Tuning a minibinder against an SCP2 domain-containing protein

The target is an SCP2 domain-containing protein from Fervidibacillus, possibly just one domain of it: MDGSRLVATLKAYPYAEILFPKEPLLVQLVVDGQSFFLSIRQGEILFQEEGTMESEIILSGTKAVMEEVIEGKRKLLEAIRLKGLQAKGSYRRLLLLESIFWLAGMQ

The starting binder has 76 residues: MKLKYYAEIFEKLKNGGGSSEDILAAISEFFDELDNDEDDENVEFYFSPEFQELYKINDQAIEVLKKFIKKEEKKQ

In silico complex, binder last:
């Protein structure tokens, strides 16, 4: 999973920051069994390939489906509904994350 | 969260009612409430009628925001 590309995608569309929360939205991405950590807030996007971070959202799936969702090619909640991804987290925070990915992929 | 309130506001803004400031204020308020969700509901609730209504309103909010962004891009 290319974290620098993910961060660049989110930064490339500055209008997506309108949706970013003031406090970090903490997301664990389990991609083919390997964990990655994404933190999104106003003015800062961080991606960590190692370590641990307490996360509000945990997404699990294949690299292919995860990249489609992150790049805005497939809606997050649709991927979850169709069992293309597994998720843990509140539905409101998942909807916020979907909106961020969907808008940033709009380019 | 007051779903009917947001449904009515975004419908009005989608149809051209309101300033850029009105649009940004409504968008910021709505997404701030998504972030301040104190409910500990699992993803299974996304099939509930309450979640379906929220999901529909979220789509309206994104439509309003997309129209706003297109207007701002034309201003350069």
């Amino acid at each position: 999973m290319d974290g620098s590309r993910l961060v660049a995608t989110l930064k490339a569309y500055p209008y997506a920051e309108i949706l970013f929360p003031k406090e970090p939205l903490l997301v664990q991405l389990v991609v083919d069994g390997q964990s990655f950590f994404l933190s999104i807030r106003q003015g800062e996007i961080l991606f960590q390939e190692e370590g641990t971070m307490e996360s509000e959202i945990i997404l699990s799936g294949t690299k292919a489906v995860m990249e489609e969702v992150i790049e805005g090619k497939r809606k997050l909640l649709e991927a979850i509904r169709l069992k293309g991804l597994q998720a843990k987290g509140s539905y409101r925070r998942l909807l916020l994350l979907e909106s961020i990915f969907w808008l940033a992929g709009m380019q | 969260m007051k779903l009917k309130y947001y449904a009515e506001i975004f419908e009005k803004l989608k149809n051209g009612g309101g300033s850029s400031e009105d649009i940004l204020a409504a968008i910021s308020e709505f997404f701030d409430e998504l972030d301040n969700d104190e409910d500990d509901e699992n993803v299974e609730f996304y099939f509930s009628p309450e979640f379906q209504e929220l999901y529909k309103i979220n789509d309206q909010a994104i439509e309003v925001l997309k129209k706003f962004i297109k207007k701002e891009e034309k201003k350069q």

The target's site combines exposed leucines (L19, L77, L95, L96, L103) and tyrosines (Y13, Y15, Y91) with charged residues such as K75, R92, R93 and E98. The binder meets it mainly with helices 2 and 4, joined by a stretch containing a loop and helix 3. Every structure and binding effect here is computed rather than measured. Each mutant is built on the baseline, the best design so far, and compared with it.

1. Is the F51->L, I69->W mutant a better binder than the baseline? Prediction: no, it is a poorer one. In binder helix 4, F51 rests on target L77 and Y91. Leucine gains a backbone hydrogen bond to Y91 but loses L77, while W69 adds target P14 to its contacts with Y13 and Y15. The lost reach at 51 may outweigh those gains.

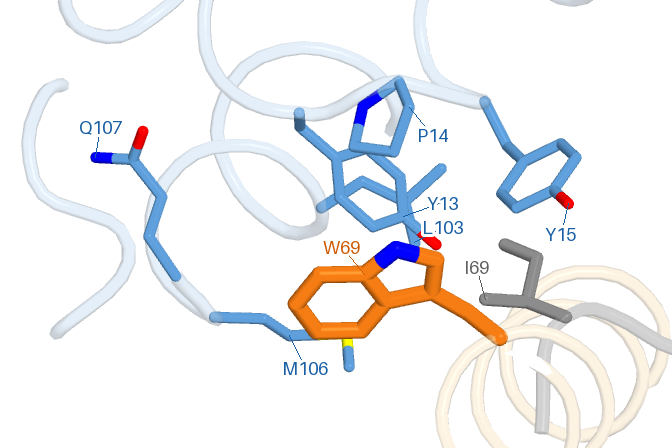
I69->W near target Y13, P14 and Y15, with the old side chain gray, the new one orange and target residues blue. Each close-up shows one of several predicted models, with close polar atoms joined by dashes; the text goes by what most predictions agree on, which may be fewer bonds.

2. Do L54->V, L65->G and E73->A strengthen binding? Prediction: no, binding gets much weaker. All three shrink side chains in helix 4. L54 lies against target Y91 and L95, whereas valine only grazes L95. Glycine gives up L65's hold on target L19 and L103, and alanine loses a faint contact. Less buried nonpolar surface and a helix loosened by glycine are plausible causes.

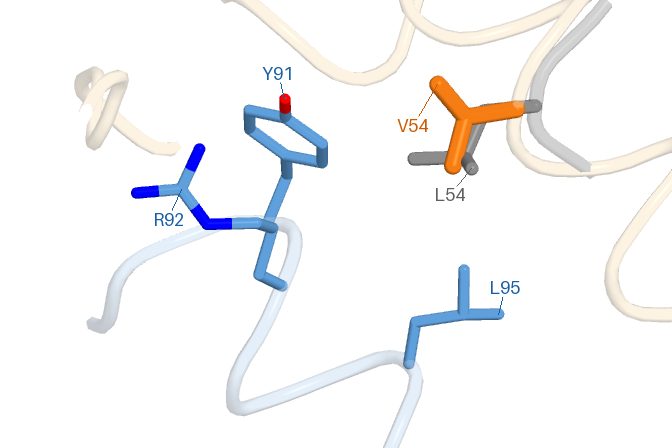
L54->V beside target Y91, R92 and L95.

3. Would E33->Q, E41->Y and N58->T be a step backward? Prediction: yes, binding worsens. Binder positions 33 and 41 are marginal before and after. In helix 4, T58 keeps asparagine's contact with target L95 but drops its hydrogen bond to S99, the likeliest cost.

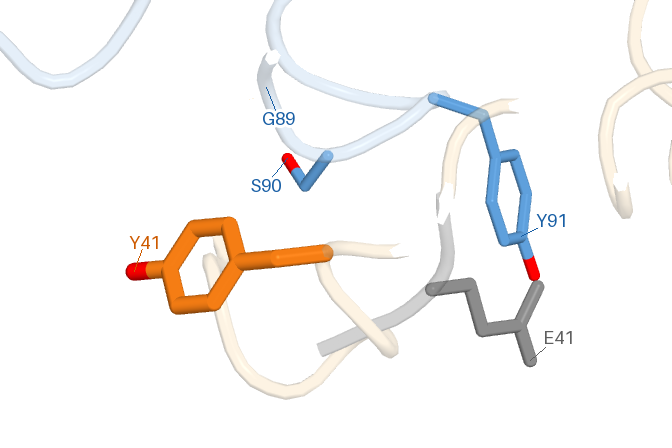
E41->Y beside target G89, S90 and Y91.

4. Does the mutant with E41->R, L54->R and E73->F bind better than the baseline? Prediction: no, far worse. No reliable bound arrangement emerges, so its contacts are unknown. One possibility is that R54 puts a charge where leucine covers target Y91 and L95, close to the positive R92.

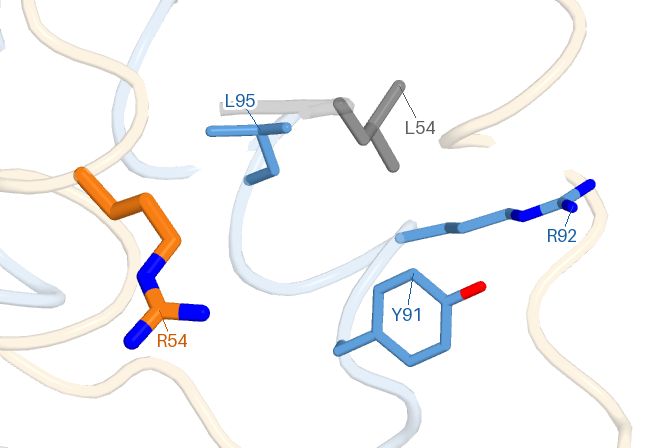
L54->R laid onto the baseline's pose, near target Y91, R92 and L95.

5. Do M1->Q and D37->I tighten binding? Prediction: no, binding weakens. Q1 loses a glancing contact with target R92, while I37 in the loop now leans on that arginine. Nearby, binder L34 loses target L95, but other contacts form, leaving no clear explanation.

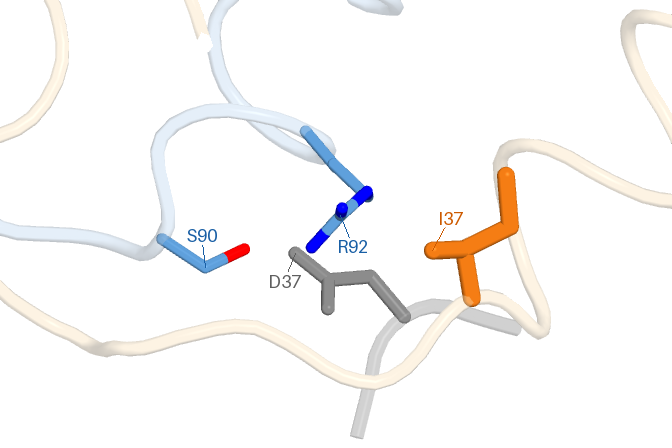
D37->I beside target S90 and R92.

6. Would E41->T, Y55->N and I69->W set the binder back? Prediction: yes, binding worsens. Y55 in helix 4 covers target L77 and L95 and hydrogen-bonds to E98. Asparagine trades all this for a hydrogen bond to target Y91. T41 gains a backbone bond to Y91 and W69 reaches target L103, apparently too little to compensate.

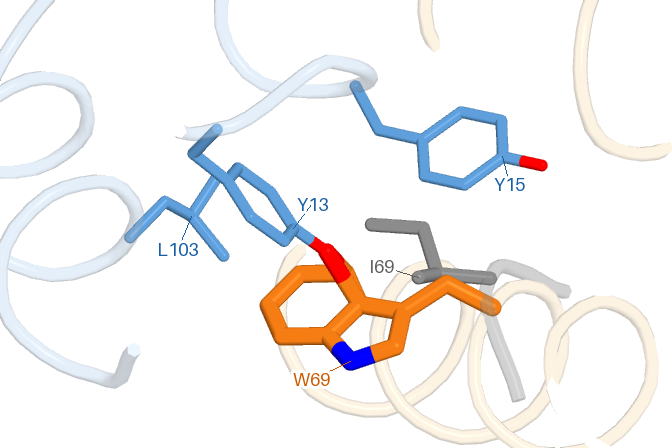
I69->W among target Y13, Y15 and L103.

7. Is the N58->R, I62->M version a better binder? Prediction: yes, it is the better one. In helix 4, R58 keeps the contacts with target L95 and S99, adding a salt bridge to E98 and a hydrogen bond to L95's backbone, despite the positive K75 nearby. Flexible M62 settles on target L19 and L103, where isoleucine only brushes the surface. Either could supply the gain, and both join the baseline.

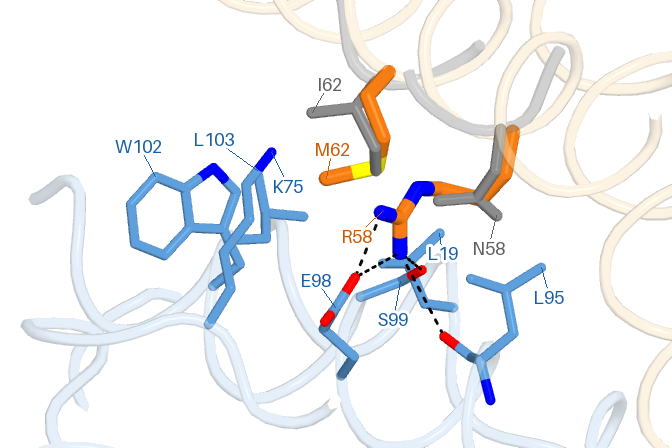
N58->R and I62->M with target L19, K75, L95, E98, S99 and L103.

8. Do D35->A, E41->T and Y46->M strengthen binding? Prediction: yes, binding is stronger. In helix 2, A35 gives up a salt bridge to target R93 and contact with P21, but keeps its backbone bond to R93. T41 loses the backbone bond to target Y91 that E41 makes in this baseline. In helix 3, M46 nestles against target I80, R81 and Y91, where tyrosine has no lasting contact. That new packing probably outweighs the losses. All three are kept.

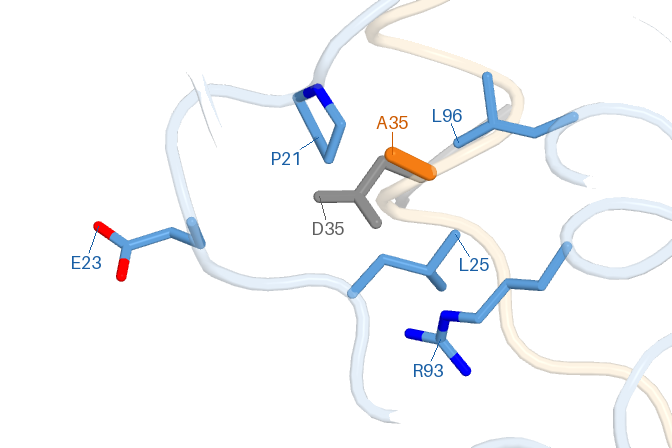
D35->A near target P21, R93 and L96.

9. Would D40->S and N42->D be a step backward? Prediction: no, more like standing still. Both binder loop residues only skim the target around Y91, and their replacements make no steady contact, so little seems at stake. The baseline stays.

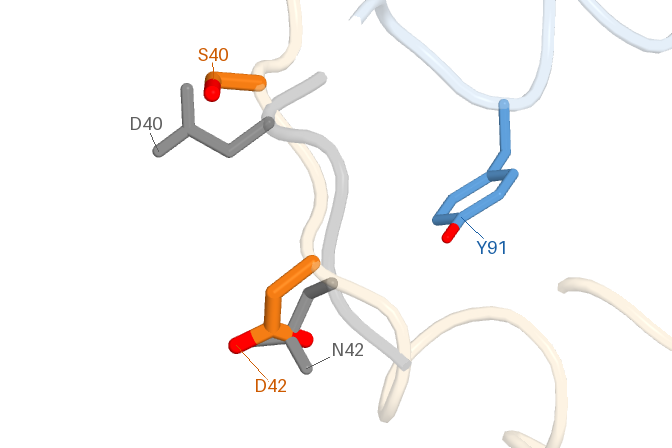
D40->S and N42->D near target Y91.

10. Does the Y55->K, I69->Y, E72->Y mutant outdo the baseline? Prediction: no, it binds more poorly. K55 still lies on target L77 and L95, but loses E98 despite their opposite charges. Further along helix 4, Y69 loses target Y13, and Y72 has less contact with Y15 than glutamate does. Any of these losses could contribute.

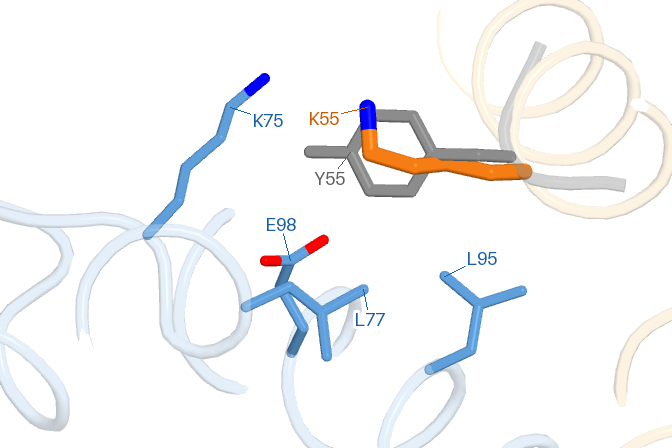
Y55->K near target K75, L77, L95 and E98.

11. Do L24->Y, F31->Y and L54->G strengthen binding? Prediction: no, binding gets weaker. In helix 2, Y24 retains target I18, and Y31 retains L19, L96 and S99 while adding a hydrogen bond to S99. G54 all but releases target L95. Glycine is the natural suspect, since the earlier mutants replacing L54 also fare badly.

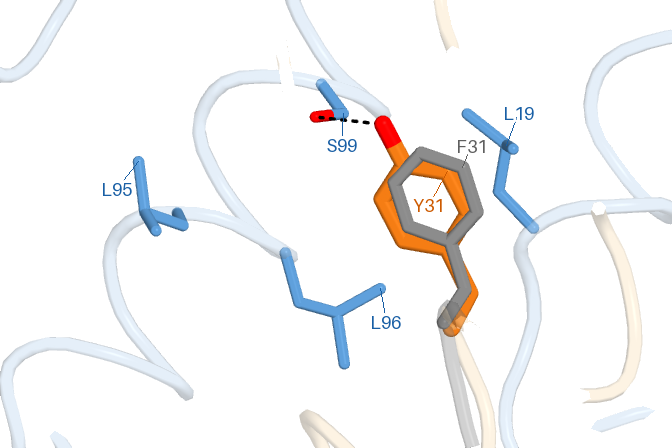
F31->Y among target L19, L95, L96 and S99.

12. Would D32->E, D37->S and D40->S cost the binder ground? Prediction: no, they are a step forward. The longer E32 in helix 2 reaches target K22 and hydrogen-bonds to its backbone. S37 trades a salt bridge with target R92 for a backbone bond to R93, and S40 pairs backbone to backbone with target Y91. Binder D39 gains hydrogen bonds to target S90 and R92, suggesting a better-seated loop. D40->S brings no gain in mutant 9, so any benefit may depend on its neighbors. All three carry forward.

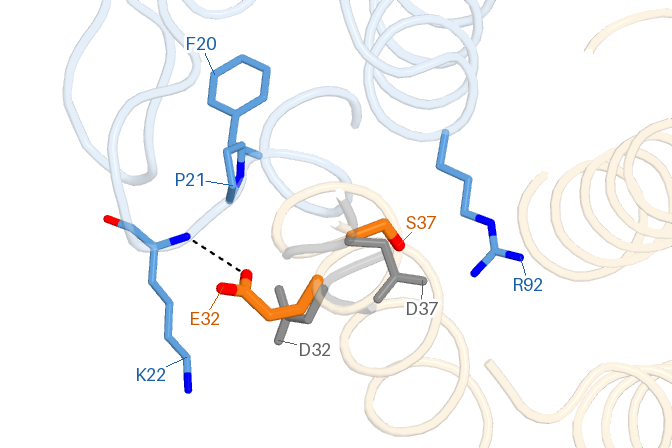
D37->S and D32->E with target F20, P21, K22 and R92.

13. Is the E32->K, D39->M, K66->G mutant a better binder? Prediction: no, a poorer one. K32 replaces the bond to target K22 with a like-charge encounter. M39 cannot reproduce aspartate's hydrogen bonds along target S90 to R92 or its salt bridge to R92, and binder S40 loses its backbone pairing too. G66 nearly lets go of target M106. The loop's polar network is probably a substantial part of the loss.

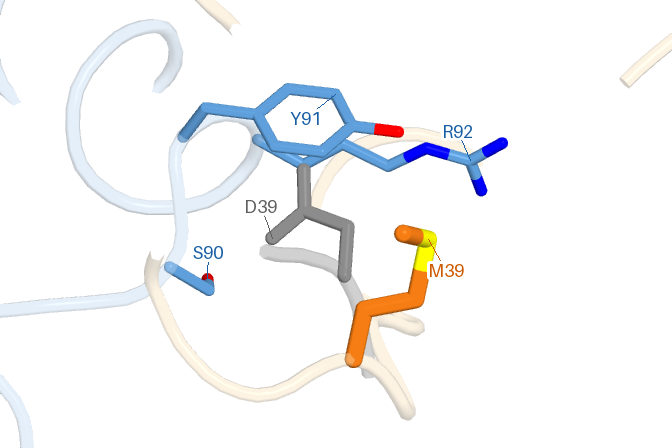
D39->M beside target S90, Y91 and R92.

14. Do T41->I, F47->I and Y55->W improve binding? Prediction: no, it weakens. I41 shifts from target G89 to Y91, while I47 in helix 3 loses phenylalanine's contact with target R81. W55 covers target L77 and L95 but makes no hydrogen bond to E98. Asparagine and lysine also miss that bond, suggesting that tyrosine's ring and hydroxyl together suit this spot.

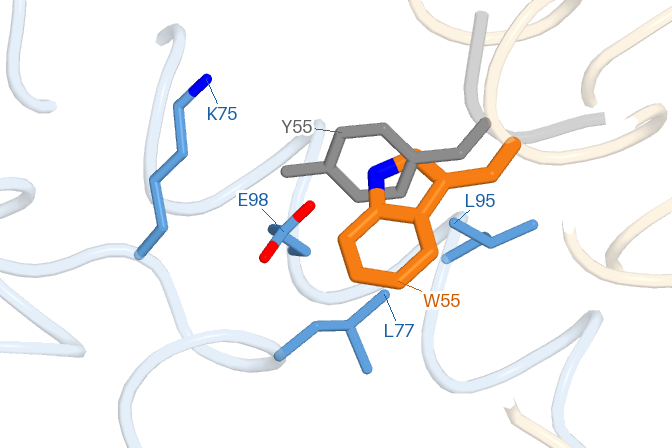
Y55->W near target K75, L77, L95 and E98.

15. Would R58->M, L65->Q and E72->R be a step backward? Prediction: yes, a large one. The complex cannot be modelled with confidence, so explanations are tentative. M58 cannot form a salt bridge with target E98, Q65 makes polar a residue that covers target I18 and L19, and R72 reverses the charge beside target Y15.

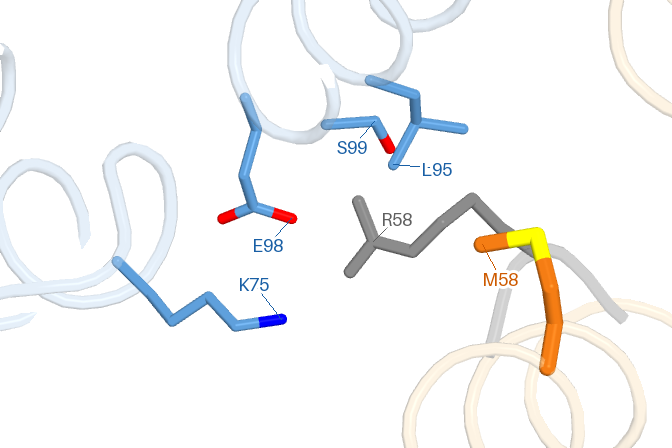
R58->M near target K75, L95, E98 and S99.

16. Does the A35->G, D59->E, E73->Y version bind better? Prediction: no, it binds worse. G35 keeps the backbone bond to target R93 but loses P21, and binder E32 loses its bond to target K22. E59 gains a salt bridge with target K75 but approaches the like-charged E98. Y73 moves from target Y15 to P14. Glycine may loosen helix 2, though its effect is not isolated.

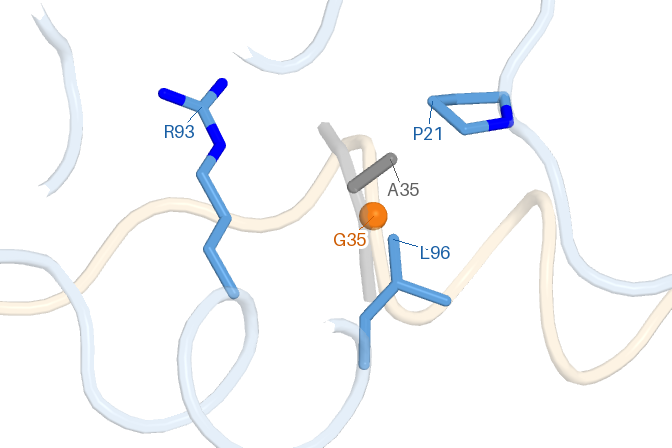
A35->G near target P21, R93 and L96.

17. Do N36->F, F51->Y and R58->N strengthen binding? Prediction: no, binding gets weaker. F36 gains contact with target E23, but Y51 loses target L77 and L95, holding only Y91, much as leucine does. N58 retains target L95 and S99 without the salt bridge to E98. Both helix 4 losses plausibly matter.

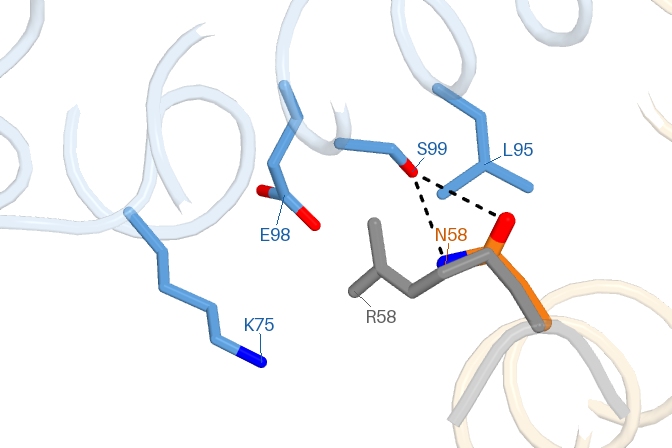
R58->N near target K75, L95, E98 and S99.

The best design is mutant 12, which carries D32->E, D35->A, D37->S, D40->S, E41->T, Y46->M, N58->R and I62->M. It has a confidently modelled interface and is predicted to bind far better than the start: MKLKYYAEIFEKLKNGGGSSEDILAAISEFFEELANSEDSTNVEFMFSPEFQELYKIRDQAMEVLKKFIKKEEKKQ

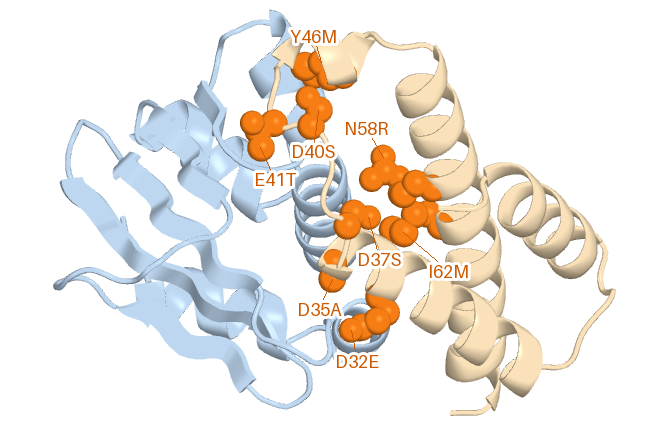
The final complex, with the target pale blue, the binder pale orange and side chains that differ from the start as orange spheres.

What does this target want? Since mutations come in groups, single-position preferences are inferences. The predictions favor broad nonpolar cover: binder F51, L54 and Y55 over target L77 and L95, M46 against I80, R81 and Y91, and M62 and L65 over the patch around L19. Binder F31 and L34 cover target L96, and I69 meets Y13 and Y15.

They also favor polar groups of the right reach: binder Y55 and R58 toward target E98, E32 toward K22, and D39, flanked by small serines at 37 and 40, along S90 to R93. Not every salt bridge appears essential, as those from binder 35 and 37 disappear in improved designs.

The predictions disfavor glycine at helical contact positions, smaller or polar replacements for L54 and L65, substitutes for F51 and Y55, and a positive charge facing target K22. Larger aromatics at binder 69, 72 and 73 appear only in mutants predicted to bind more weakly.